The site on the bacterial small ribosomal subunit protein uS8 posed a problem of mixed charge. Lysines and glutamates lay close together among small residues and exposed backbone, so a side chain attracted to one neighbor risked repelling the next.

The target sequence: MNFMDSISNMIIMLKNASLAGKESISFPSSKIKNAIAECLKKEGYVGQVSKKVKKGFPVLEIELVYTDKTPKITEVERISKQSRRVYFKMKDIHSIRNGSGLLVLSTPKGILSGKEARKEQVGGEALFKLW

The starting antibody Fv, numbered sequentially along each chain: VH: QVQLQESGPGLVKPSETLSLTCTVSGYSITSGGRWNWIRQPFGKGLEWMGYISYDGSTNFNPSLKNRVTISRDTSKNQFSLKLSSVTAADTAVYYCARIRPSSDNHYWGQGTTVTVSS VL: DIQMTQSPSSLSASVGDRVTITCRASQDGNTNVNWYQQKPGKAPKLLIYYNSYLGSGVPSRFSGSGSGTDYTFTISSLQPEDIATYFCQQDYRFQVTFGGGTKLEIK

In silico complex, binder last:
């Protein structure tokens, strides 16, 4: 039985919808997914983020970003998994970024990009990288 | 309250260029979304013609080939359709619309009828 | 290229009947089909979005389902005000595609 955690599902859905040229995507909301979406919006990787309740369940809608039909999100890489968590100290974060894409972390100050985590002087669990 | 309103001539001669403008109020067309032109010949189905995105990029229905141009005037919050070399087959109701795949926030203009006739 | 094949093209049913309309996408991978109701002289009105979510203010007798290439729209108990033409629509590969429509009449 293959298990895929909810963060992996979210970033794969973002990648697939972006490559398919869709204007937006929607899925069940959660606190972690909402925080990730806001982080991505702040960094320009997604557009408007809206939360609504449909059929009694919270739903998160995310607008996808393109420049002249080129999606902002083309690849995703899950770093930390339920079976193997990966943590970075603040000083190690820039080596992971390597000038390619966006690193997203769960920190004591919330879900932050690698740039934000350095600015806030915190480390955390490296959730994923995308570009 | 987002509203879309089509405007333009209702009668166009064959071989000329059909030109329509959609005025958007209540939402800036540069803030997000894809701003579509859709037409419907009387008694027939809906045909997507193309859109202009919030970033100014465009996409068109391949079946209309190079006849369609969509542009915008961001200072007036308007986007416009031009359809060149029209024939009687281009007679239809023309709608401007914002269509969303994952949200119920869809907006349609009331439609404007364009007749192509001598 | 991308097509939505909608059936039937017309349908006649009695008040209270269950009505089913189908759309088939020419390519797999479509997960966000919308369904619209259009009354004569009016712009289309969204009923169902993202395959199965009910639009704001839309009666619960309307529903949608499906995945892959096959999508279904259902009216659980037809009402007189449901006389209209119904369209499916998808957003895929930077294109918007509508089904051919289903004219619904009441006997």
């Amino acid at each position: 039985m293959n298990f895929m955690d909810s963060i992996s599902n979210m970033i794969i859905m973002l990648k697939n919808a972006s490559l398919a040229g869709k204007e937006s995507i929607s899925f069940p909301s959660s606190k972690i997914k909402n925080a990730i979406a806001e982080c991505l919006k702040k960094e320009g990787y997604v557009g408007q983020v809206s939360k609504k309740v449909k059929k009694g369940f919270p739903v998160l809608e995310i607008e996808l970003v393109y420049t002249d039909k080129t999606p902002k999100i083309t690849e995703v890489e899950r770093i930390s998994k339920q079976s193997r968590r990966v943590y970075f100290k603040m000083k190690d974060i820039h080596s992971i970024r390597n000038g390619s894409g966006l690193l997203v972390l769960s920190t004591p100050k919330g879900i932050l990009s690698g740039k934000e985590a350095r600015k806030e002087q915190v480390g955390g669990e490296a959730l994923f990288k995308l570009w | 309250q987002v509203q879309l309103q089509e405007s333009g001539p209702g009668l166009v001669k064959p071989s000329e260029t059909l030109s329509l403008t959609c005025t958007v109020s209540g939402y800036s067309i540069t803030s997000g979304g894809r701003w579509n032109w859709i037409r419907q010949p009387f008694g027939k189905g809906l045909e997507w013609m193309g859109y202009i995105s919030y970033d100014g990029s465009t996409n068109f229905n391949p079946s209309l080939k190079n006849r369609v141009t969509i542009s915008r005037d961001t200072s007036k919050n308007q986007f416009s359709l031009k359809l060149s070399s029209v024939t009687a087959a281009d007679t239809a109701v023309y709608y401007c619309a914002r269509i969303r795949p994952s949200s119920d926030n869809h907006y349609w203009g009331q439609g404007t009828t364009v007749t192509v006739s001598s | 290229d991308i097509q939505m094949t909608q059936s039937p093209s017309s349908l006649s049913a009695s008040v209270g009947d269950r009505v089913t309309i189908t759309c088939r996408a020419s390519q797999d991978g479509n997960t966000n089909v919308n369904w619209y109701q259009q009354k004569p002289g009016k712009a289309p009105k969204l009923l169902i979005y993202y395959n199965s979510y009910l639009g704001s203010g839309v009666p619960s007798r309307f529903s949608g389902s499906g995945s892959g290439t096959d999508y279904t729209f259902t009216i659980s108990s037809l009402q007189p005000e449901d006389i209209a033409t119904y369209f499916c629509q998808q957003d895929y590969r930077f294109q918007v595609t509508f089904g051919g429509g289903t004219k619904l009449e009441i006997k």

All structures and all verdicts on binding were computed, not measured. Each mutant was built on the best design so far, the baseline, and compared with it.

## Mutant 1: two tyrosines

Checked in silico, heavy-chain Y27F with light-chain Y53S looked like a downgrade. Tyr27 in CDR-H1 had hydrogen-bonded to the target's Gln48, which phenylalanine's side chain cannot do, while Tyr53 in CDR-L2 had only grazed Val59. The lost hydroxyl was a plausible cause, but the mutant had no reliable pose to inspect.

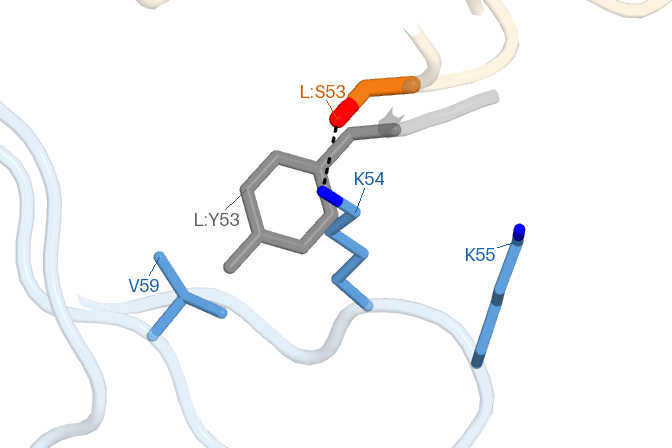
Light-chain Y53S near the target's Lys54, Lys55 and Val59, with the old side chain gray, the new one orange and target residues blue. Here and below, any dashes link polar atoms that lie close in one sampled model; the text counts only contacts that most of the models share.

## Mutant 2: the CDR-L3 aromatics

Light-chain Y92L and F94M were predicted to be unfavorable for binding. Tyr92 had rested on the target's Ala20, and Phe94 against Gly21, Tyr66 and Lys69. No dependable pose emerged; flat rings may have covered this patch better than aliphatic chains.

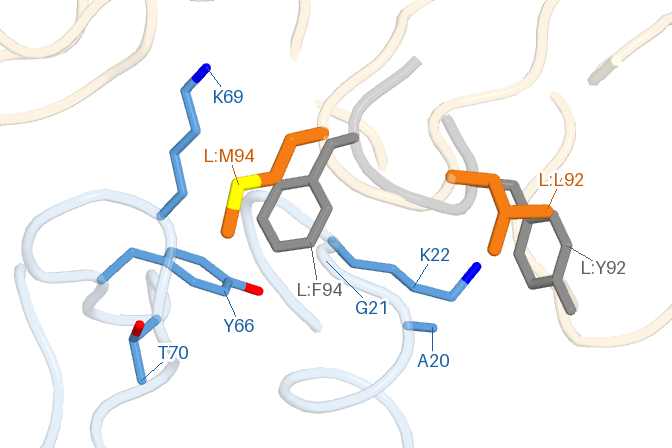
Light-chain Y92L and F94M beside the target's Ala20, Gly21, Tyr66 and Lys69.

## Mutant 3: three light contacts

The mutant carrying heavy-chain T58I and S103Q and light-chain D91T was expected to bind far less avidly than the baseline. Thr58 (CDR-H2) had only brushed the target's Lys69, Ser103 (CDR-H3) its Lys52 and Glu61, and Asp91 (CDR-L3) the stretch from Gly21 to Glu23. Such faint contacts did not explain the drop, and the new pose was uncertain.

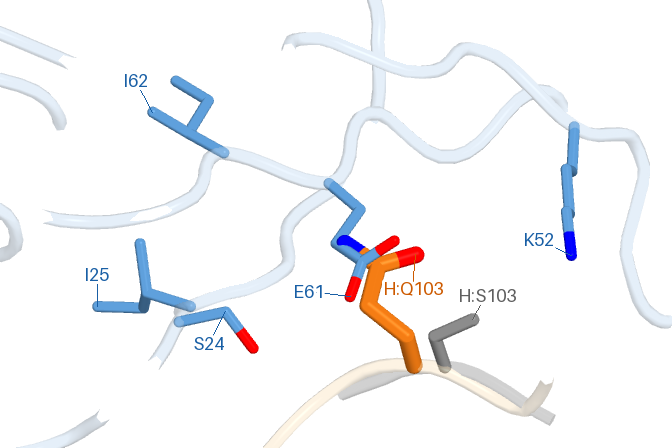
Heavy-chain S103Q, laid onto the baseline pose, near the target's Ser24, Lys52 and Glu61.

## Mutant 4: two arginines and a serine

For heavy-chain R34S, R98P and S102D, predicted binding fell sharply. Arg34 in CDR-H1 had hydrogen-bonded to the target's Gly21 backbone and leaned on Glu23. In CDR-H3, Arg98 had formed salt bridges with Glu23 and Glu63, and Ser102 had hydrogen-bonded to Ser24 and the Ile25 backbone. Removing two positive charges and adding a negative one probably suited these glutamates poorly, though the complex could not be modelled confidently.

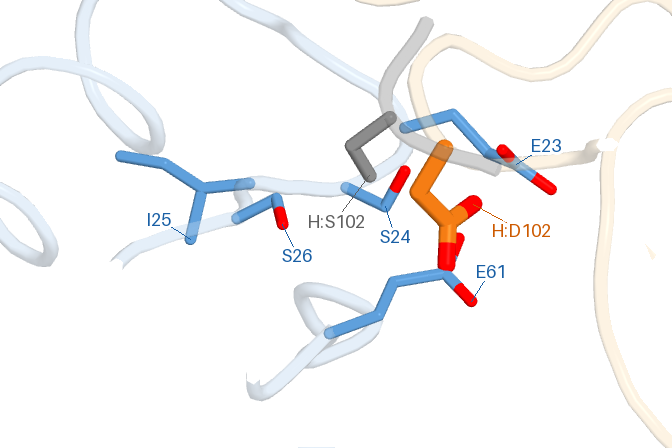
Heavy-chain S102D, laid onto the baseline pose, near the target's Ser24, Ile25 and Glu61.

## Mutant 5: positions 34 and 92

Heavy-chain R34N with light-chain Y92M looked like a major downgrade in silico. Asparagine lacks arginine's reach and charge for the target's Gly21 and Glu23, and methionine offered Ala20 no ring. Either could have mattered, and no trustworthy pose was found.

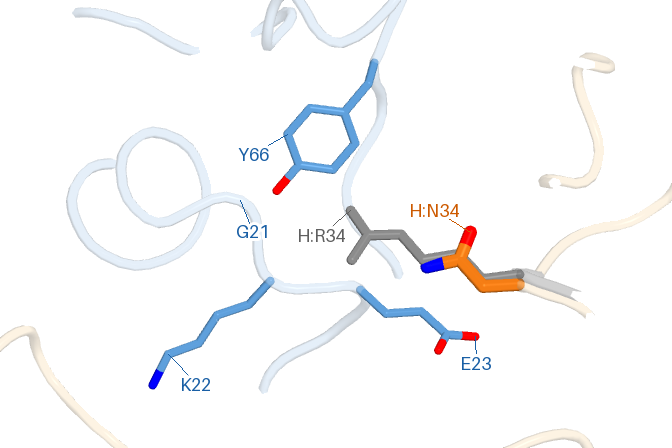
Heavy-chain R34N beside the target's Gly21, Lys22 and Glu23.

## Mutant 6: light-chain positions 32 and 49

Light-chain N32D and Y49Q were computed to favor binding, and both entered the baseline. Asn32 in CDR-L1 had hydrogen-bonded to and packed against the target's Lys22, whereas Asp32 only grazed it. Framework position 49 brushed Lys54 before and after. Elsewhere, light-chain Tyr50 gained a hydrogen bond to Ser24, and heavy-chain Arg100 traded its Glu23 salt bridge for packing. A negative charge near Lys22 may have helped, but the contacts gave no clear explanation.

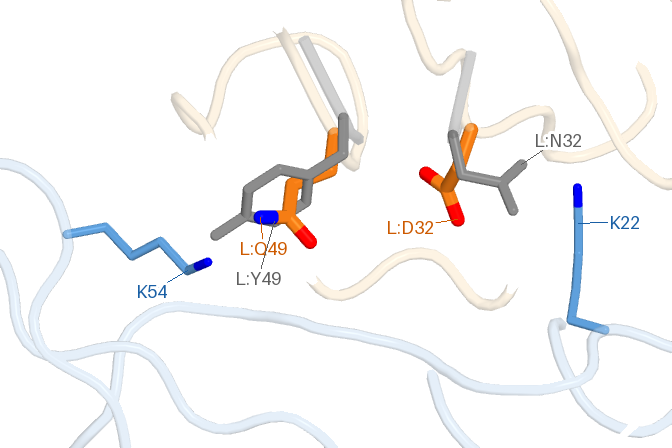
Light-chain N32D and Y49Q with the target's Lys22 and Lys54.

## Mutant 7: two aspartates

With heavy-chain G32D and light-chain N30D, the antibody was expected to bind much more weakly. In CDR-H1, Gly32 had made no steady contact; Asp32 pressed against the target's Gln48 and the like-charged Glu63. In CDR-L1, position 30 lost its backbone hydrogen bond to Lys22. New backbone bonds formed elsewhere, but CDR-H2 lost hydrogen bonds to Tyr66, Asp68 and Lys69, suggesting a costly shift in fit.

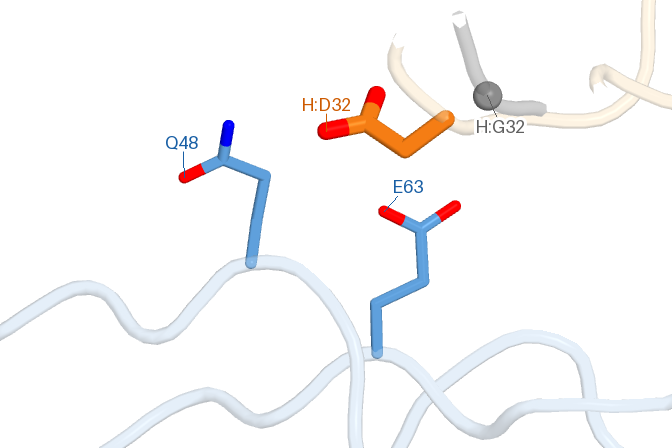
Heavy-chain G32D beside the target's Gln48 and Glu63.

## Mutant 8: a lysine and a tyrosine

Predicted binding decreased with heavy-chain S102K and light-chain G29Y. In this baseline, Ser102 had hydrogen-bonded to the target's Glu61. Lys102 lay against Gln48 instead of pairing with that glutamate, perhaps being too long for the spot. Tyr29 in CDR-L1 added only a glancing contact with Lys22.

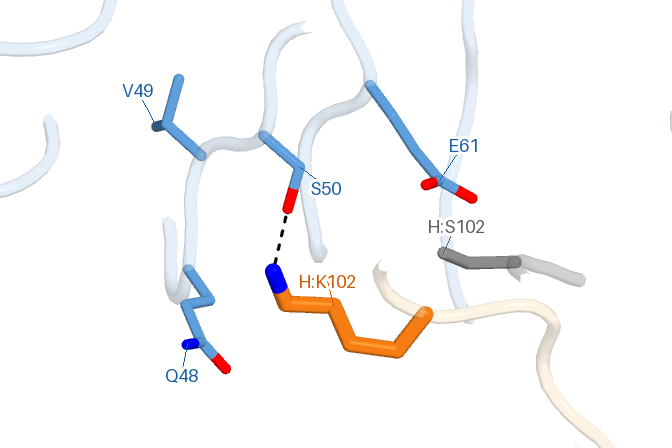
Heavy-chain S102K near the target's Gln48 and Glu61, with the old binder laid onto the new pose.

## Mutant 9: three hydrophobic side chains

Checked in silico, heavy-chain G33L, R34L and S102Y looked far worse. Gly33 in CDR-H1 had skimmed the target's Glu23, Arg34 had hydrogen-bonded to Gly21 and Glu23, and Ser102 to Glu61. No credible pose remained, and bulky hydrophobic groups probably matched this polar surface badly.

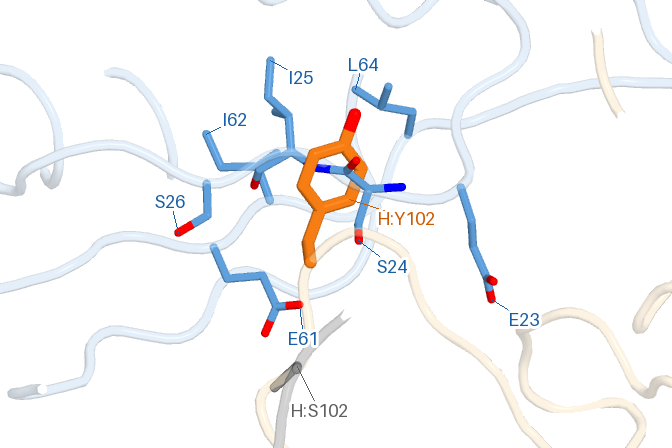
Heavy-chain S102Y, laid onto the baseline pose, near the target's Ser24, Ile25 and Glu61.

## Mutant 10: heavy-chain positions 32 and 105

Heavy-chain G32S and N105D were favorable for predicted binding and were carried forward. Neither position had held a steady contact in the baseline. Ser32 now hydrogen-bonded to the target's Glu63, and Ser102 gained a bond to Lys52. These gains may have outweighed placing Asp105, in CDR-H3, near the like-charged Glu61.

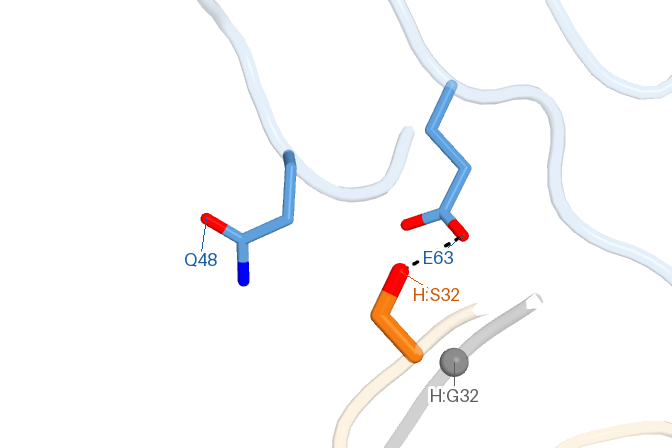
Heavy-chain G32S beside the target's Gln48 and Glu63.

## Mutant 11: an acid and two rings

The mutant with heavy-chain S32D and P101F and light-chain Q49Y was expected to bind more avidly, and it became the baseline. Asp32 exchanged the hydrogen bond to the target's Glu63 for a like-charge encounter. Pro101 in CDR-H3 had grazed Ser24 and Glu61, while Phe101 made no lasting contact. The restored Tyr49 packed against Lys54.

Heavy-chain Arg100 regained its Glu23 salt bridge and Gly33's backbone bonded to the same residue, although bonds to Lys52 were lost. No single change could claim the gain, but aspartate at heavy-chain 32 was evidently tolerable here, so it could not be assumed to explain mutant 7.

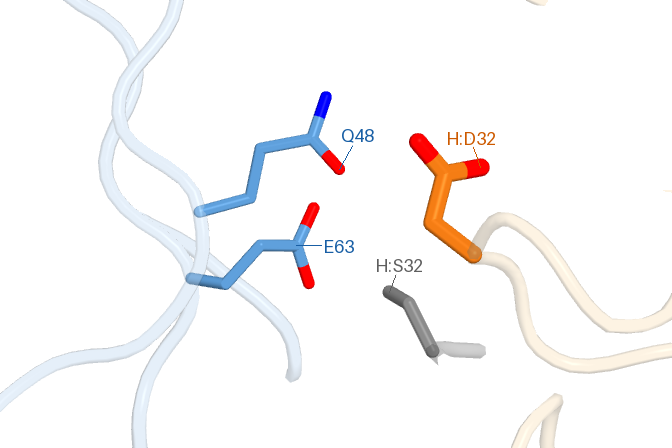
Heavy-chain S32D beside the target's Gln48 and Glu63.

## Mutant 12: light-chain position 33

Predicted binding increased with light-chain V33L, which was kept. Neither side chain at this CDR-L1 position touched the target steadily. Heavy-chain Arg100 gained a hydrogen bond to Ser24, while some CDR-H3 packing on Glu23 and Ser24 disappeared. The effect was presumably indirect, perhaps through the seating of the loops.

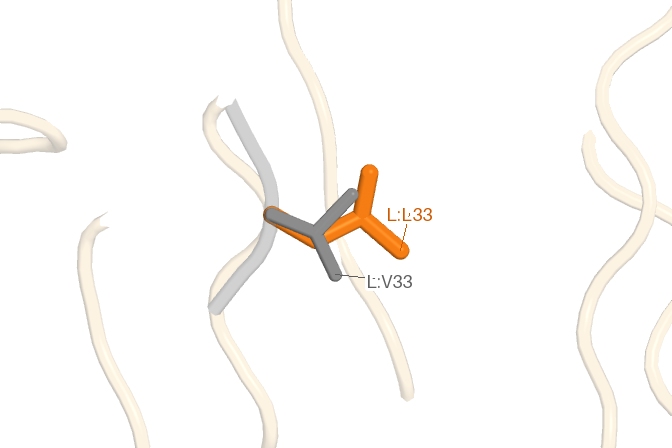
Light-chain V33L, with no target residue close enough to draw.

## Mutant 13: heavy-chain positions 33 and 58

In silico, heavy-chain G33T with T58R looked like a wash, so the baseline stayed. Thr33 lost glycine's backbone hydrogen bond to the target's Glu23, and Arg58 lost threonine's faint contact with Lys69. New packing of heavy-chain Arg100 on Glu23 may have compensated.

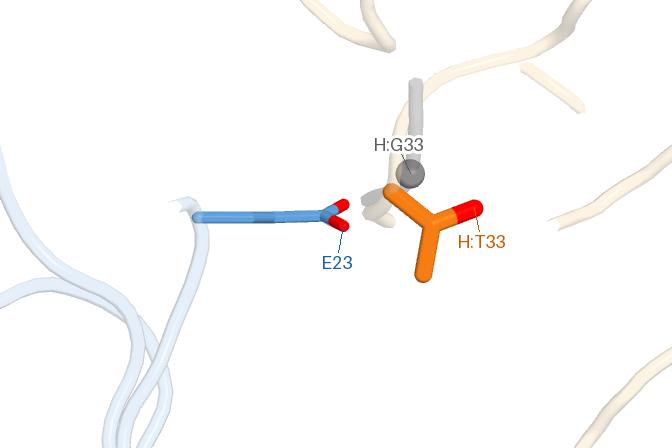
Heavy-chain G33T beside the target's Glu23.

## Mutant 14: light-chain position 91

Light-chain D91S was predicted to be unfavorable and was dropped. By now Asp91 held the target's Lys22 through a salt bridge and a backbone hydrogen bond, and Ser91 kept neither. Heavy-chain Gly33 and Arg100 also lost bonds to Glu23 as CDR-H1 made new contacts with Glu63. The acid therefore seemed to help position the wider interface.

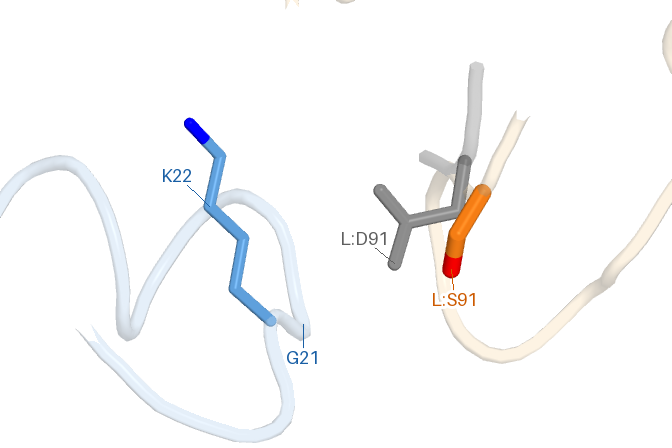
Light-chain D91S beside the target's Gly21 and Lys22.

## What the predictions favored

Mutant 12 was the best design, with a confidently modelled interface and far better predicted binding than the start. It carried heavy-chain G32D, P101F and N105D and light-chain N32D and V33L.

Its sequence: VH: QVQLQESGPGLVKPSETLSLTCTVSGYSITSDGRWNWIRQPFGKGLEWMGYISYDGSTNFNPSLKNRVTISRDTSKNQFSLKLSSVTAADTAVYYCARIRFSSDDHYWGQGTTVTVSS VL: DIQMTQSPSSLSASVGDRVTITCRASQDGNTDLNWYQQKPGKAPKLLIYYNSYLGSGVPSRFSGSGSGTDYTFTISSLQPEDIATYFCQQDYRFQVTFGGGTKLEIK

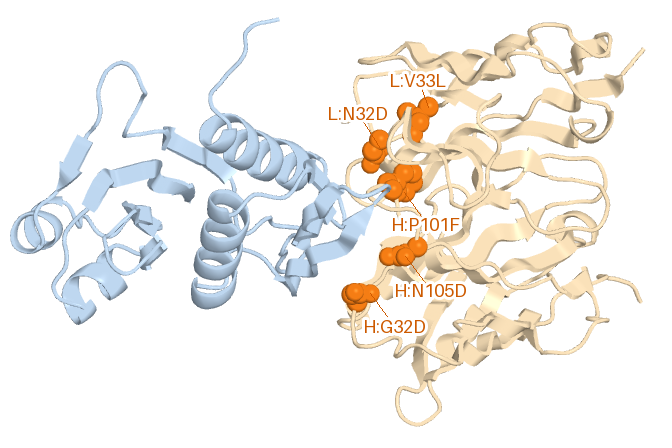
The final complex, with the target pale blue, the binder pale orange and side chains that differ from the start as orange spheres.

The predictions favored matching charge patch by patch. In the final model, light-chain Asp32 and Asp91 both paired with the target's Lys22, with Asp91 supported by a single change. Heavy-chain Asp104 and Asp105 met Lys54 and Lys52, and Arg100 bridged Glu23, Glu61 and Glu63.

Around these, the models favored heavy-chain Arg34 against Gly21 and Glu23, and a small hydroxyl at heavy-chain 102 for Ser24 and Glu61. On the light chain, Tyr92 and Phe94 covered Ala20, Gly21, Tyr66 and Lys69, Tyr49 and Tyr50 bonded to Lys54 and the Ser26 backbone, and leucine beat valine at 33.

The changes to avoid, by these predictions, were removing the acid at light-chain 91 and replacing heavy-chain Arg34, Ser102 or the CDR-L3 rings, though those replacements were only tested in combinations. A nearby like charge alone did not rule a design out.